Design review: an antibody Fv against a HicB family antitoxin from Salinicoccus

The target is a type II toxin-antitoxin system HicB family antitoxin from Salinicoccus, and the sequence used may be one domain of it. HicB proteins neutralize partner toxins of the HicA family. Everything said here about structure or binding comes from computed predictions, not from measurement.

Target sequence: MRTVDDQMNLNYEVIVAEERDFDGTVYYVAFHEELFGIEGVGDTKEEAIQDLKQSKEIWFRNMIENDDYVPLPKNFER

Starting binder, VH then VL: VH: EVQLVESGGGLVQPGGSLRLSCAASGFSVSSRNMHWVRQAPGKGLEWVASIGSDGITKYYADSVKGRFTISADTSKNTAYLQMNSLRAEDTAVYYCARSSHRPYQPIDYWGQGTLVTVSS VL: DIQMTQSPSSLSASVGDRVTITCRASQSILLLLAWYQQKPGKAPKLLIYSGLFLQSGVPSRFSGSRSGTDFTLTISSLQPEDFATYYCQQYASYPYTFGQGTKVEIK

A model of the two together, with the target as the first chain:
């Protein structure tokens, strides 16, 4: 049984993709392969990662409140 | 800039065939999942078919299985819907749409649609 | 197949009203639900993904929530440009399915 704080402390690998807007402006998308349906977006990698962190907390809270299975990181040992 | 431009719609008799095209720009069709969604006049949205970014994995609504074929051509950056044995209930605007190649991602962009009318 | 039951089928509201639209899945879809807005003669536009999250460029008056298989789209203060038809769609499993739509009209 894990809390939102427990899930936020697990080491999910962050993947950051560089994207381009229609005018050629670069922006970033951050995500975890194990946690589908959420992304972070930002003008920098750091902003995208921070945006992902905020969305991830909301996502975990809703999943836990509904007794849904929350995937563990791919390399989770313990 | 992302664009999806559908073409190939028109008037066809029952039992006929049409091929719809969806020309993509601003991204590669090999980097996204592609979808066809239709809307009969005055009605709601109905998913028709999807093709994975691999160009191989395909899914169809039961109402079109065996009659419609989704495909993609990376060299032309275009997705297709081959529609055979058309019926009156296939009359609809057909939208091309995309989603991220990652599992369980929403449609994030839709084309303008192309009208298919199946009538005697 | 997963059926999506959307309610109401239509509603009339005034500018400034709080509007809620509900969508129920016939079985668990976790959070894998999108909300789309469609104006007459136009393609649908993504508003909310994963039941909860606002798509980039969508006004903050739109929000989504989930409890079990019940999902809600809320418009906190209806604006003139929000008069449209709204659809929910599950993307948990194929075949993907939509709710029947909710038409929001000016009172």
């Amino acid at each position: 049984m894990r809390t939102v704080d427990d899930q936020m402390n697990l080491n999910y690998e962050v993947i950051v993709a560089e994207e381009r807007d229609f005018d050629g402006t670069v922006y970033y998308v951050a995500f975890h392969e194990e946690l589908f349906g959420i992304e972070g977006v930002g003008d920098t990698k750091e902003e995208a990662i921070q945006d992902l962190k905020q969305s991830k907390e909301i996502w975990f809270r809703n999943m836990i409140e509904n007794d849904d299975y929350v995937p563990l990181p791919k390399n989770f040992e313990r | 800039e992302v664009q999806l431009v559908e073409s190939g719609g028109g008037l066809v008799q029952p039992g006929g065939s049409l091929r719809l095209s969806c020309a993509a720009s601003g991204f590669s069709v090999s980097s996204r999942n592609m979808h066809w969604v239709r809307q009969a006049p005055g009605k709601g949205l109905e998913w028709v078919a999807s093709i994975g970014s691999d160009g191989i994995t395909k899914y169809y609504a039961d109402s079109v299985k065996g009659r419609f074929t989704i495909s993609a051509d990376t060299s032309k950056n275009t997705a297709y819907l081959q529609m055979n044995s058309l019926r009156a209930e296939d009359t609809a605007v057909y939208y091309c749409a995309r989603s991220s190649h990652r599992p369980y991602q929403p449609i994030d962009y839709w084309g303008q649609g192309t009208l298919v009318t199946v009538s005697s | 197949d997963i059926q999506m039951t959307q309610s109401p089928s239509s509603l009339s509201a005034s500018v400034g009203d709080r509007v809620t639209i509900t969508c129920r899945a016939s079985q668990s879809i976790l959070l894998l639900l999108a909300w789309y807005q469609q104006k007459p003669g136009k393609a649908p536009k993504l508003l909310i993904y994963s039941g909860l999250f606002l798509q980039s460029g969508v006004p903050s008056r739109f929000s989504g929530s989930r409890s079990g298989t019940d999902f809600t789209l809320t418009i906190s203060s209806l604006q003139p440009e929000d008069f449209a038809t709204y659809y929910c769609q599950q993307y948990a499993s194929y075949p993907y399915t939509f709710g029947q739509g909710t038409k929001v009209e000016i009172k």

Residues are numbered sequentially along each chain. In the starting model, VH reached the target's strands and loops. Arg32 formed a salt bridge with target Glu19, Arg102 packed on Phe31 and paired with Glu39, and Tyr104 lay on Phe36. VL covered mainly the helix. Phe53 sat among Ile38, Ser55, Ile58 and Trp59, Leu31 met Trp59, Asn62 and Met63, and Leu52 touched Asn62. Leu30 lay on Asp68 and Leu32 on Phe36. The Ser50 side chain hydrogen-bonded to the backbone of Gly37. Arg66 bonded to Asn62 through both backbone and side chain, packed on Asn66 and paired with Asp68, while the backbone of Gly68 bonded to Asn66. This design was the first baseline.

The first candidate combined three VL mutations, L31N, Y49N and L52S. Leu31 and Leu52 packed on the helix, and Tyr49 only grazed Gly37 and Glu39. What happened to predicted binding with this trio was a steep drop, so the baseline stayed. The model gave no dependable placement for the new side chains. A likely reason is that small polar groups replaced two greasy ones facing Trp59 and Met63, though the three changes cannot be separated.

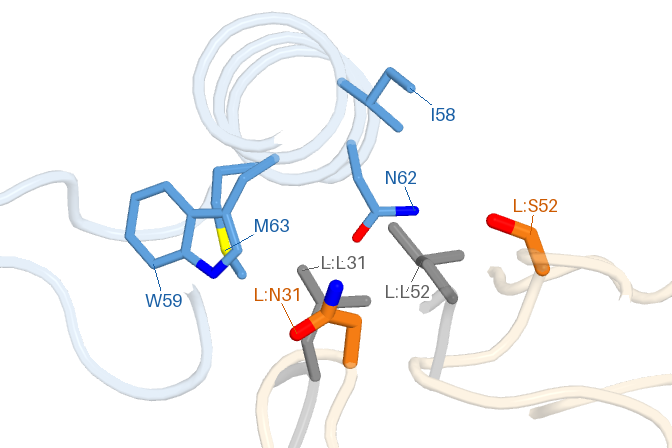
VL L31N and L52S near target Ile58, Trp59, Asn62 and Met63, with the old side chains gray, the new ones orange and the target's blue. Throughout, dashed lines are the polar contacts of just the one model drawn; some don't hold up in repeat predictions, and the text doesn't count them.

The second candidate carried VL F53L, at the CDR-L2 residue nestled among Ile38, Ser55, Ile58 and Trp59. After F53L, the binder was predicted to hold the target about as tightly as the baseline, which was kept. Leu53 still packed on Ile38, Ser55 and Ile58 but lost Trp59, while neighboring Leu52 picked up Ile58. Leucine is also hydrophobic, which probably explains why so little changed.

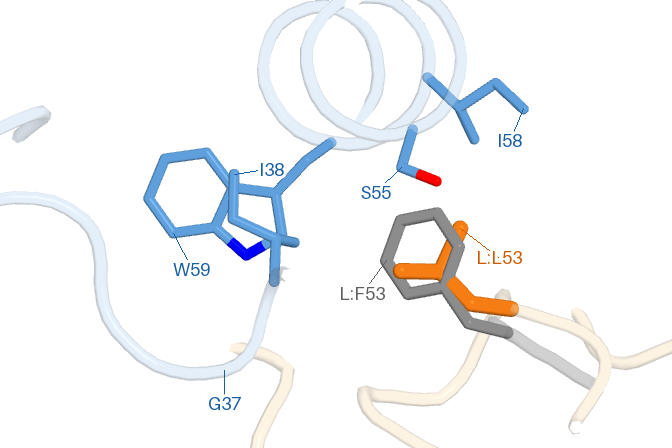
VL F53L beside target Gly37, Ile38, Ser55, Ile58 and Trp59.

Next came VL L52P, in the same loop, where leucine packed on Asn62. With L52P in the binder, predicted affinity for the target held, and the baseline stayed. Pro52 packed on Ile58 instead of Asn62. One nonpolar contact seems to have been traded for another of similar worth.

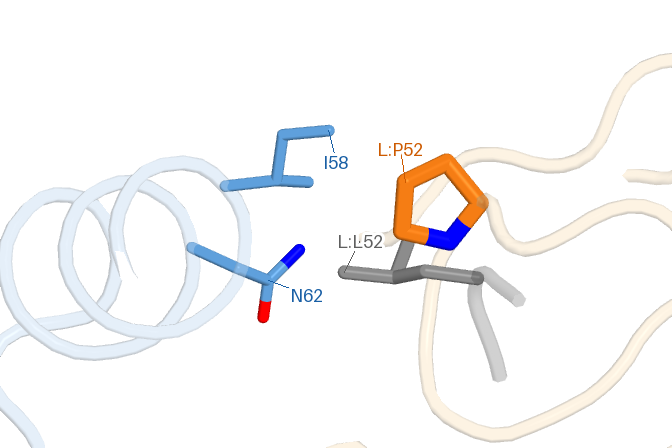
VL L52P beside target Ile58 and Asn62.

VH G26F followed, in CDR-H1. Glycine has no side chain, and Gly26 made no steady contact with the target. The G26F variant was predicted to bind better than the baseline, and it became the new one. Phe26 packed on target Phe22, so the likely gain is an aromatic contact where there had been none. In this new baseline, Arg102 was modelled pairing with Glu19 as well as Glu39.

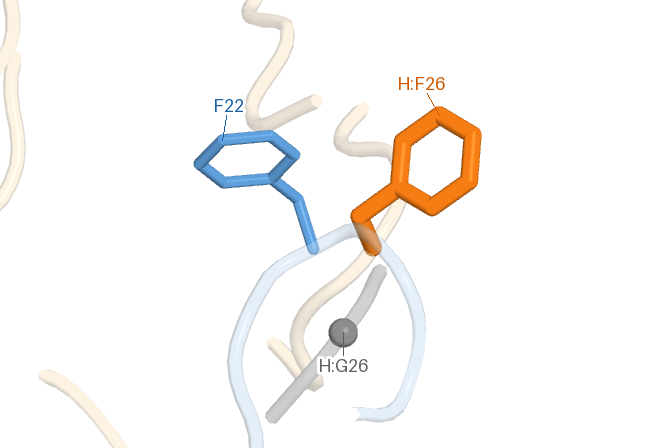
VH G26F beside target Phe22.

On that background, VL L30V changed a CDR-L1 leucine that packed on Met63 and Asp68. The binder bearing L30V was predicted to engage the target as tightly as the baseline, which was retained. Val30 kept Met63 and exchanged Asp68 for Phe36, which Leu32 now also touched. Giving up a nonpolar contact with a charged residue probably cost little.

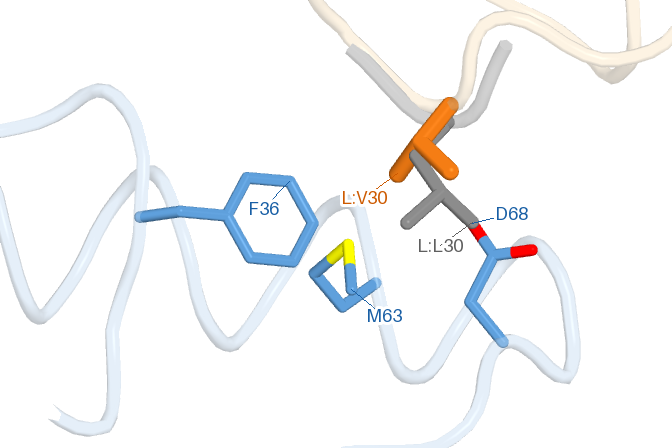
VL L30V beside target Phe36, Met63 and Asp68.

VH R32K tested the CDR-H1 arginine paired with Glu19. The binder bearing R32K was predicted to stick to the target as well as the baseline, and was not carried forward. Lys32 preserved the salt bridge, and VL Leu30 and Leu32 both packed on Phe36. Keeping the positive charge is the simplest explanation for the even result.

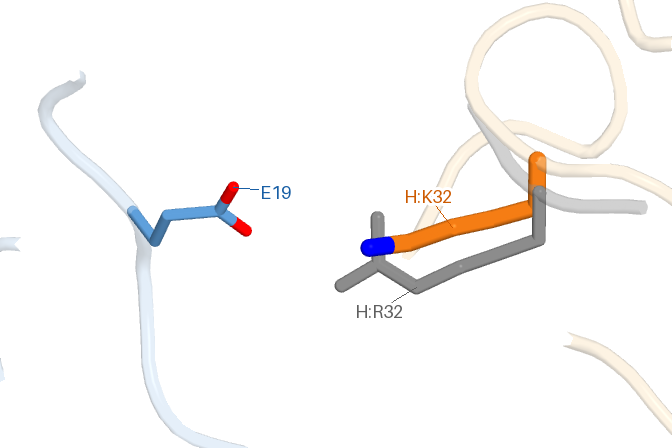
VH R32K beside target Glu19.

Another triple candidate joined VH S100K to VL L30I and F53G. Ser100 had no steady contact, Leu30 packed on Met63 and Asp68, and Phe53 filled its place by Ile38, Ser55, Ile58 and Trp59. Predicted binding with these three mutations went down sharply, and the baseline stood. The new contacts could not be read with any confidence. Removing the whole side chain at position 53 is a plausible main cost, but nothing here isolates it from the other two changes.

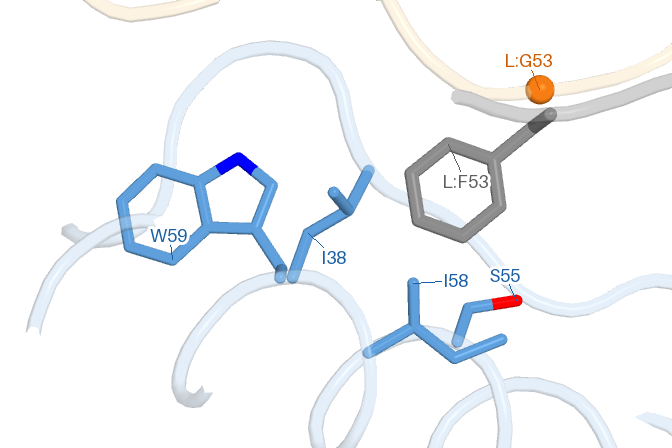
VL F53G beside target Ile38, Ser55, Ile58 and Trp59.

VH F26W returned to the CDR-H1 phenylalanine resting on Phe22. After F26W, the binder was predicted to hold on about as tightly as the baseline, which remained in place. Trp26 packed on Gly24 rather than Phe22, and Arg102 lost its salt bridge with Glu19. Leu30 and Leu32 of VL gained Phe36, which may have offset those losses.

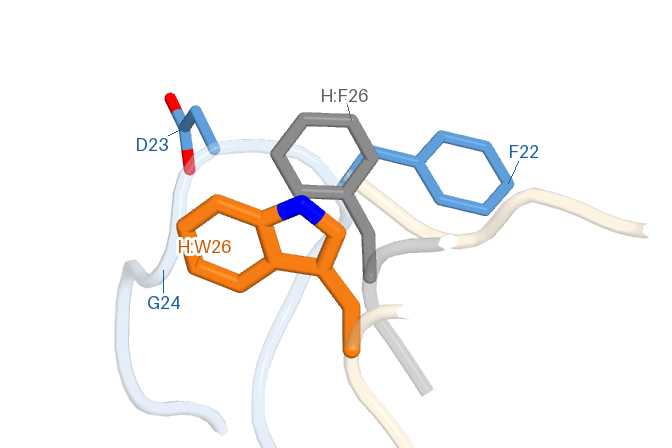
VH F26W beside target Phe22, Asp23 and Gly24.

VH R32Q then removed the charge that paired with Glu19. When R32Q went into the binder, predicted affinity held, and the baseline was unchanged. Gln32 made no steady contact. Arg102 also paired with Glu19 in the baseline, which may be why the salt bridge from position 32 could be spared.

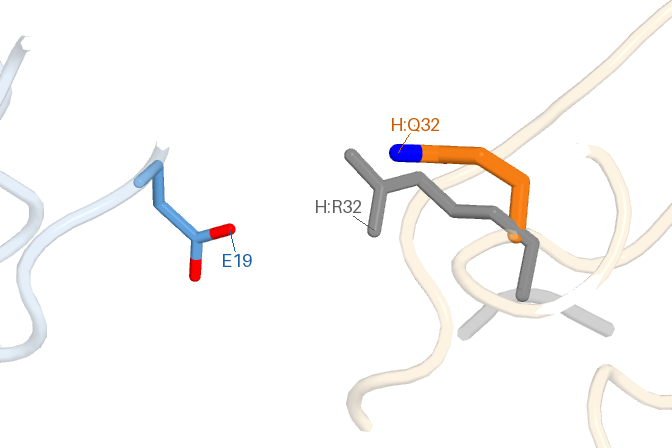
VH R32Q beside target Glu19.

The next candidate altered both arginines, with VH R32A and R102K, and added VL L52V. Arg32 paired with Glu19, Arg102 paired with Glu19 and Glu39 and packed on Phe31, and Leu52 packed on Asn62. This variant was predicted to bind far worse, leaving the baseline in place. Ala32 touched nothing steadily. Lys102 kept Phe31 and Glu39 but not Glu19, and Val52 only skimmed Ile58 and Asn62. Arg66 lost its backbone bond to Asn62, while Leu30 and Leu32 gained Phe36. Leaving Glu19 without either positive partner may have contributed, but the share of each mutation is unknown.

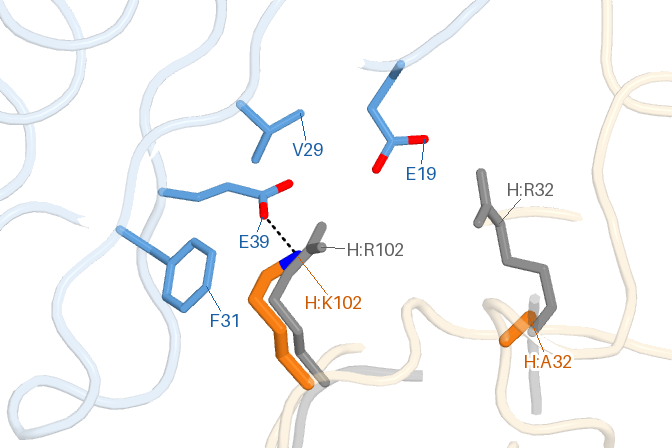
VH R102K and R32A beside target Glu19, Val29, Phe31 and Glu39.

VH R102N isolated the CDR-H3 arginine that paired with Glu19 and Glu39 and packed on Phe31. The binder bearing R102N was predicted to engage the target far less tightly than the baseline, which stayed. Asn102 had only slight contact with Phe31 and Glu39. Asparagine is shorter and uncharged, so it could not replace the salt bridges, and that is the probable cause.

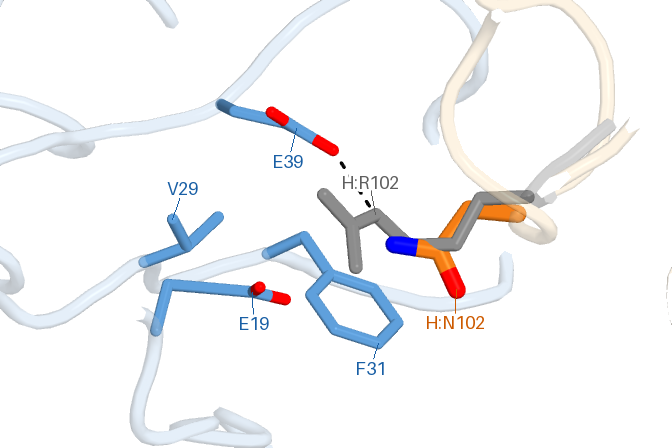
VH R102N beside target Glu19, Val29, Phe31 and Glu39.

VH Y104G removed the tyrosine ring that lay on Phe36. The binder bearing Y104G was predicted to stick to the target as well as the baseline, which was kept. Gly104 merely grazed Gly37, but neighboring Gln105 now packed on Glu39. That new contact may have made up for the lost ring.

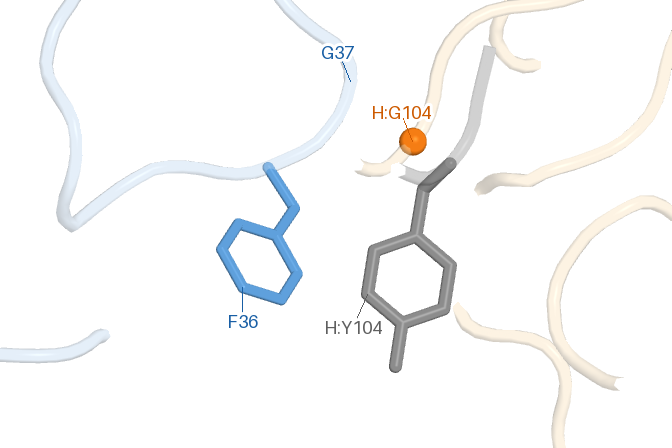
VH Y104G beside target Phe36 and Gly37.

Three VH mutations came together next, F26Y, P103R and Y104R. Phe26 packed on Phe22, Tyr104 packed on Phe36, and Pro103 had no steady contact. Predicted binding with this set went down, and the baseline held its place. Tyr26 just brushed Arg20, while Arg103 and Arg104 both packed on Phe36, as did VL Leu32. Arg102 lost Glu19. The missing Phe22 contact may be part of the cost, but the contacts do not settle which change mattered.

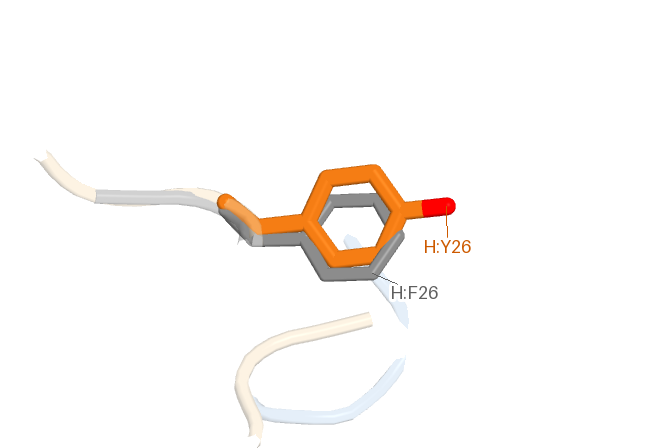
VH F26Y, with the old binder laid onto the new pose and no target residue close enough to be drawn.

The following candidate paired VH S100E with VL Y49E and S50Y. Ser100 had no steady contact, Tyr49 grazed Gly37, and the Ser50 side chain hydrogen-bonded to Gly37's backbone. After these mutations, the binder was predicted to hold on much more loosely than the baseline, which went forward unchanged. Neither new glutamate made a steady contact, and Tyr50 packed on Gly37 without the hydrogen bond. Contacts from Arg32 to Glu19, Arg102 to Phe31 and Phe53 to Ile38 also disappeared. Adding two negative charges to a binder that faces Glu19 and Glu39 was probably unhelpful, though Tyr50 may share the blame.

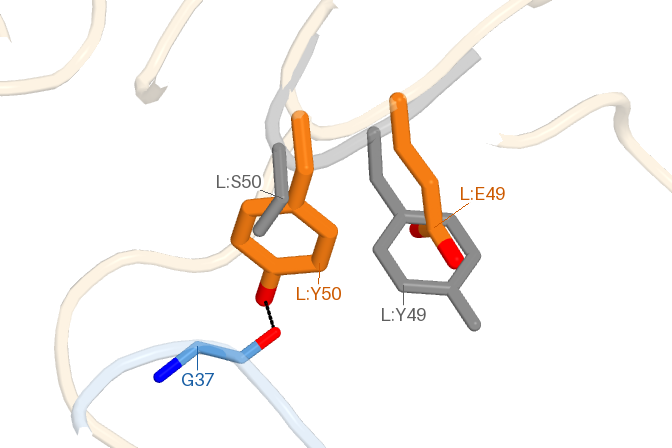
VL S50Y and Y49E beside target Gly37.

VH N33D and Q105M were then combined with VL L30V. Asn33 made no steady contact, Gln105 only skimmed Gly37 and Glu39, and Leu30 packed on Met63 and Asp68. With all three in the binder, predicted affinity rose, and this candidate became the new baseline. Met105 packed on Gly37 and Glu39, Val30 on Phe36 and Met63, and Leu32 on Phe36. Asp33 still touched nothing steadily, Arg102 lost Glu19, and Leu31 lost Asn62. The larger nonpolar contact at position 105 may have helped. L30V alone had been neutral, but no variant separates the three here.

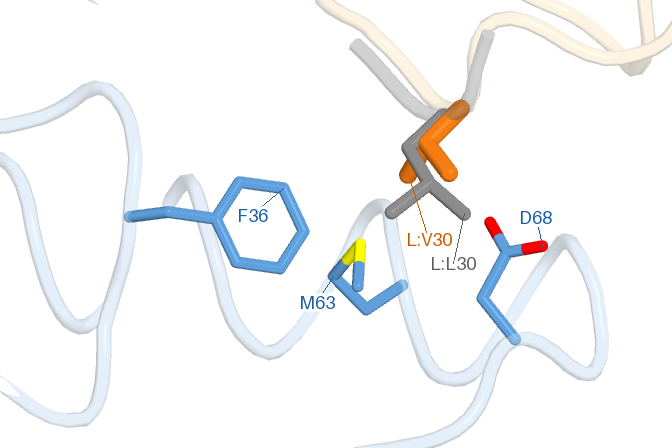
VL L30V beside target Phe36, Met63 and Asp68.

VH F26L and R32G were joined by VL L52E. In the baseline, Phe26 packed on Phe22, Arg32 paired with Glu19, and Leu52 packed on Ile58 and Asn62. This variant was predicted to bind worse, so the baseline was retained. Leu26 packed on Phe22 and Asp23, Gly32 made no steady contact, and Glu52 hydrogen-bonded to Asn62 but no longer packed on Ile58. Arg66 lost its backbone bond to Asn62. A charged side chain is a poor substitute for nonpolar packing on Ile58, which may account for part of the drop.

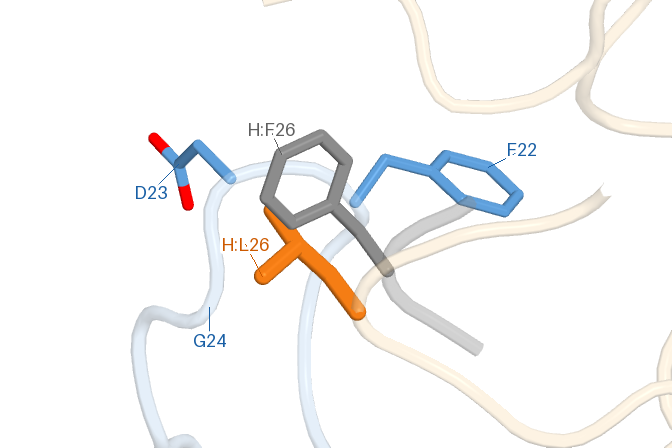
VH F26L beside target Phe22, Asp23 and Gly24.

VH R102Y was tested with VL L31W and F53W. Arg102 packed on Phe31 and paired with Glu39, Leu31 packed on Met63, and Phe53 lay against Ile38, Ser55, Ile58 and Trp59. The binder bearing these mutations was predicted to engage the target far less tightly than the baseline, which was kept. The model did not place the new side chains reliably. Losing the positive charge at 102 is a likely contributor, since R102N alone was also costly; the effect of the two tryptophans remains unresolved.

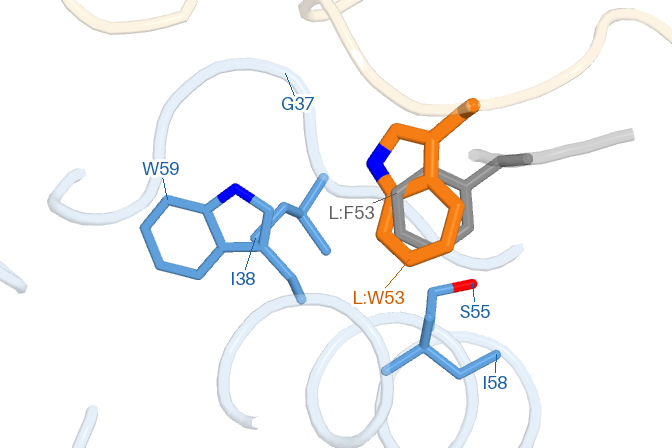
VL F53W beside target Gly37, Ile38, Ser55, Ile58 and Trp59.

The best design overall was therefore the baseline carrying VH G26F, N33D and Q105M with VL L30V, predicted to bind far better than the starting design.

Final binder, VH then VL: VH: EVQLVESGGGLVQPGGSLRLSCAASFFSVSSRDMHWVRQAPGKGLEWVASIGSDGITKYYADSVKGRFTISADTSKNTAYLQMNSLRAEDTAVYYCARSSHRPYMPIDYWGQGTLVTVSS VL: DIQMTQSPSSLSASVGDRVTITCRASQSIVLLLAWYQQKPGKAPKLLIYSGLFLQSGVPSRFSGSRSGTDFTLTISSLQPEDFATYYCQQYASYPYTFGQGTKVEIK

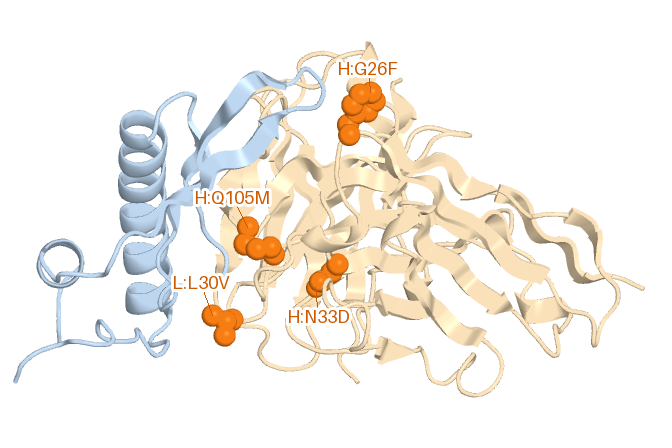
The whole final complex, with the target pale blue, the binder pale orange and the side chains that differ from the start shown as orange spheres.

For this target, the predictions most clearly favor arginine at VH 102, where a long, positive side chain can pair with Glu39 and lie on Phe31. Replacing it with asparagine alone was very costly, and both combinations that changed it also did badly. VH 32 is more forgiving: lysine and glutamine were each tolerated, although alanine and glycine appeared only in losing combinations. At VH 26, the predictions favor a large aromatic side chain. Phenylalanine improved on glycine and tryptophan matched it, while tyrosine and leucine were tried only among other changes. Tyr104 appears dispensable by itself, and methionine at 105 is promising but unproven alone.

On VL, the helix and the loop before it seem to want nonpolar side chains. Position 53 accepted phenylalanine or leucine, position 52 leucine or proline, and position 30 leucine or valine. Polar or charged replacements at 31 and 52, and glycine or tryptophan at 53, came only in combinations that lost, so they merit caution rather than a firm ban. The same doubt covers added acids at VH 100 and VL 49, and tyrosine at VL 50. Ser50, Arg66 and Gly68 supply polar contacts worth keeping, but Arg66 and Gly68 were never varied and Ser50 was never tested alone.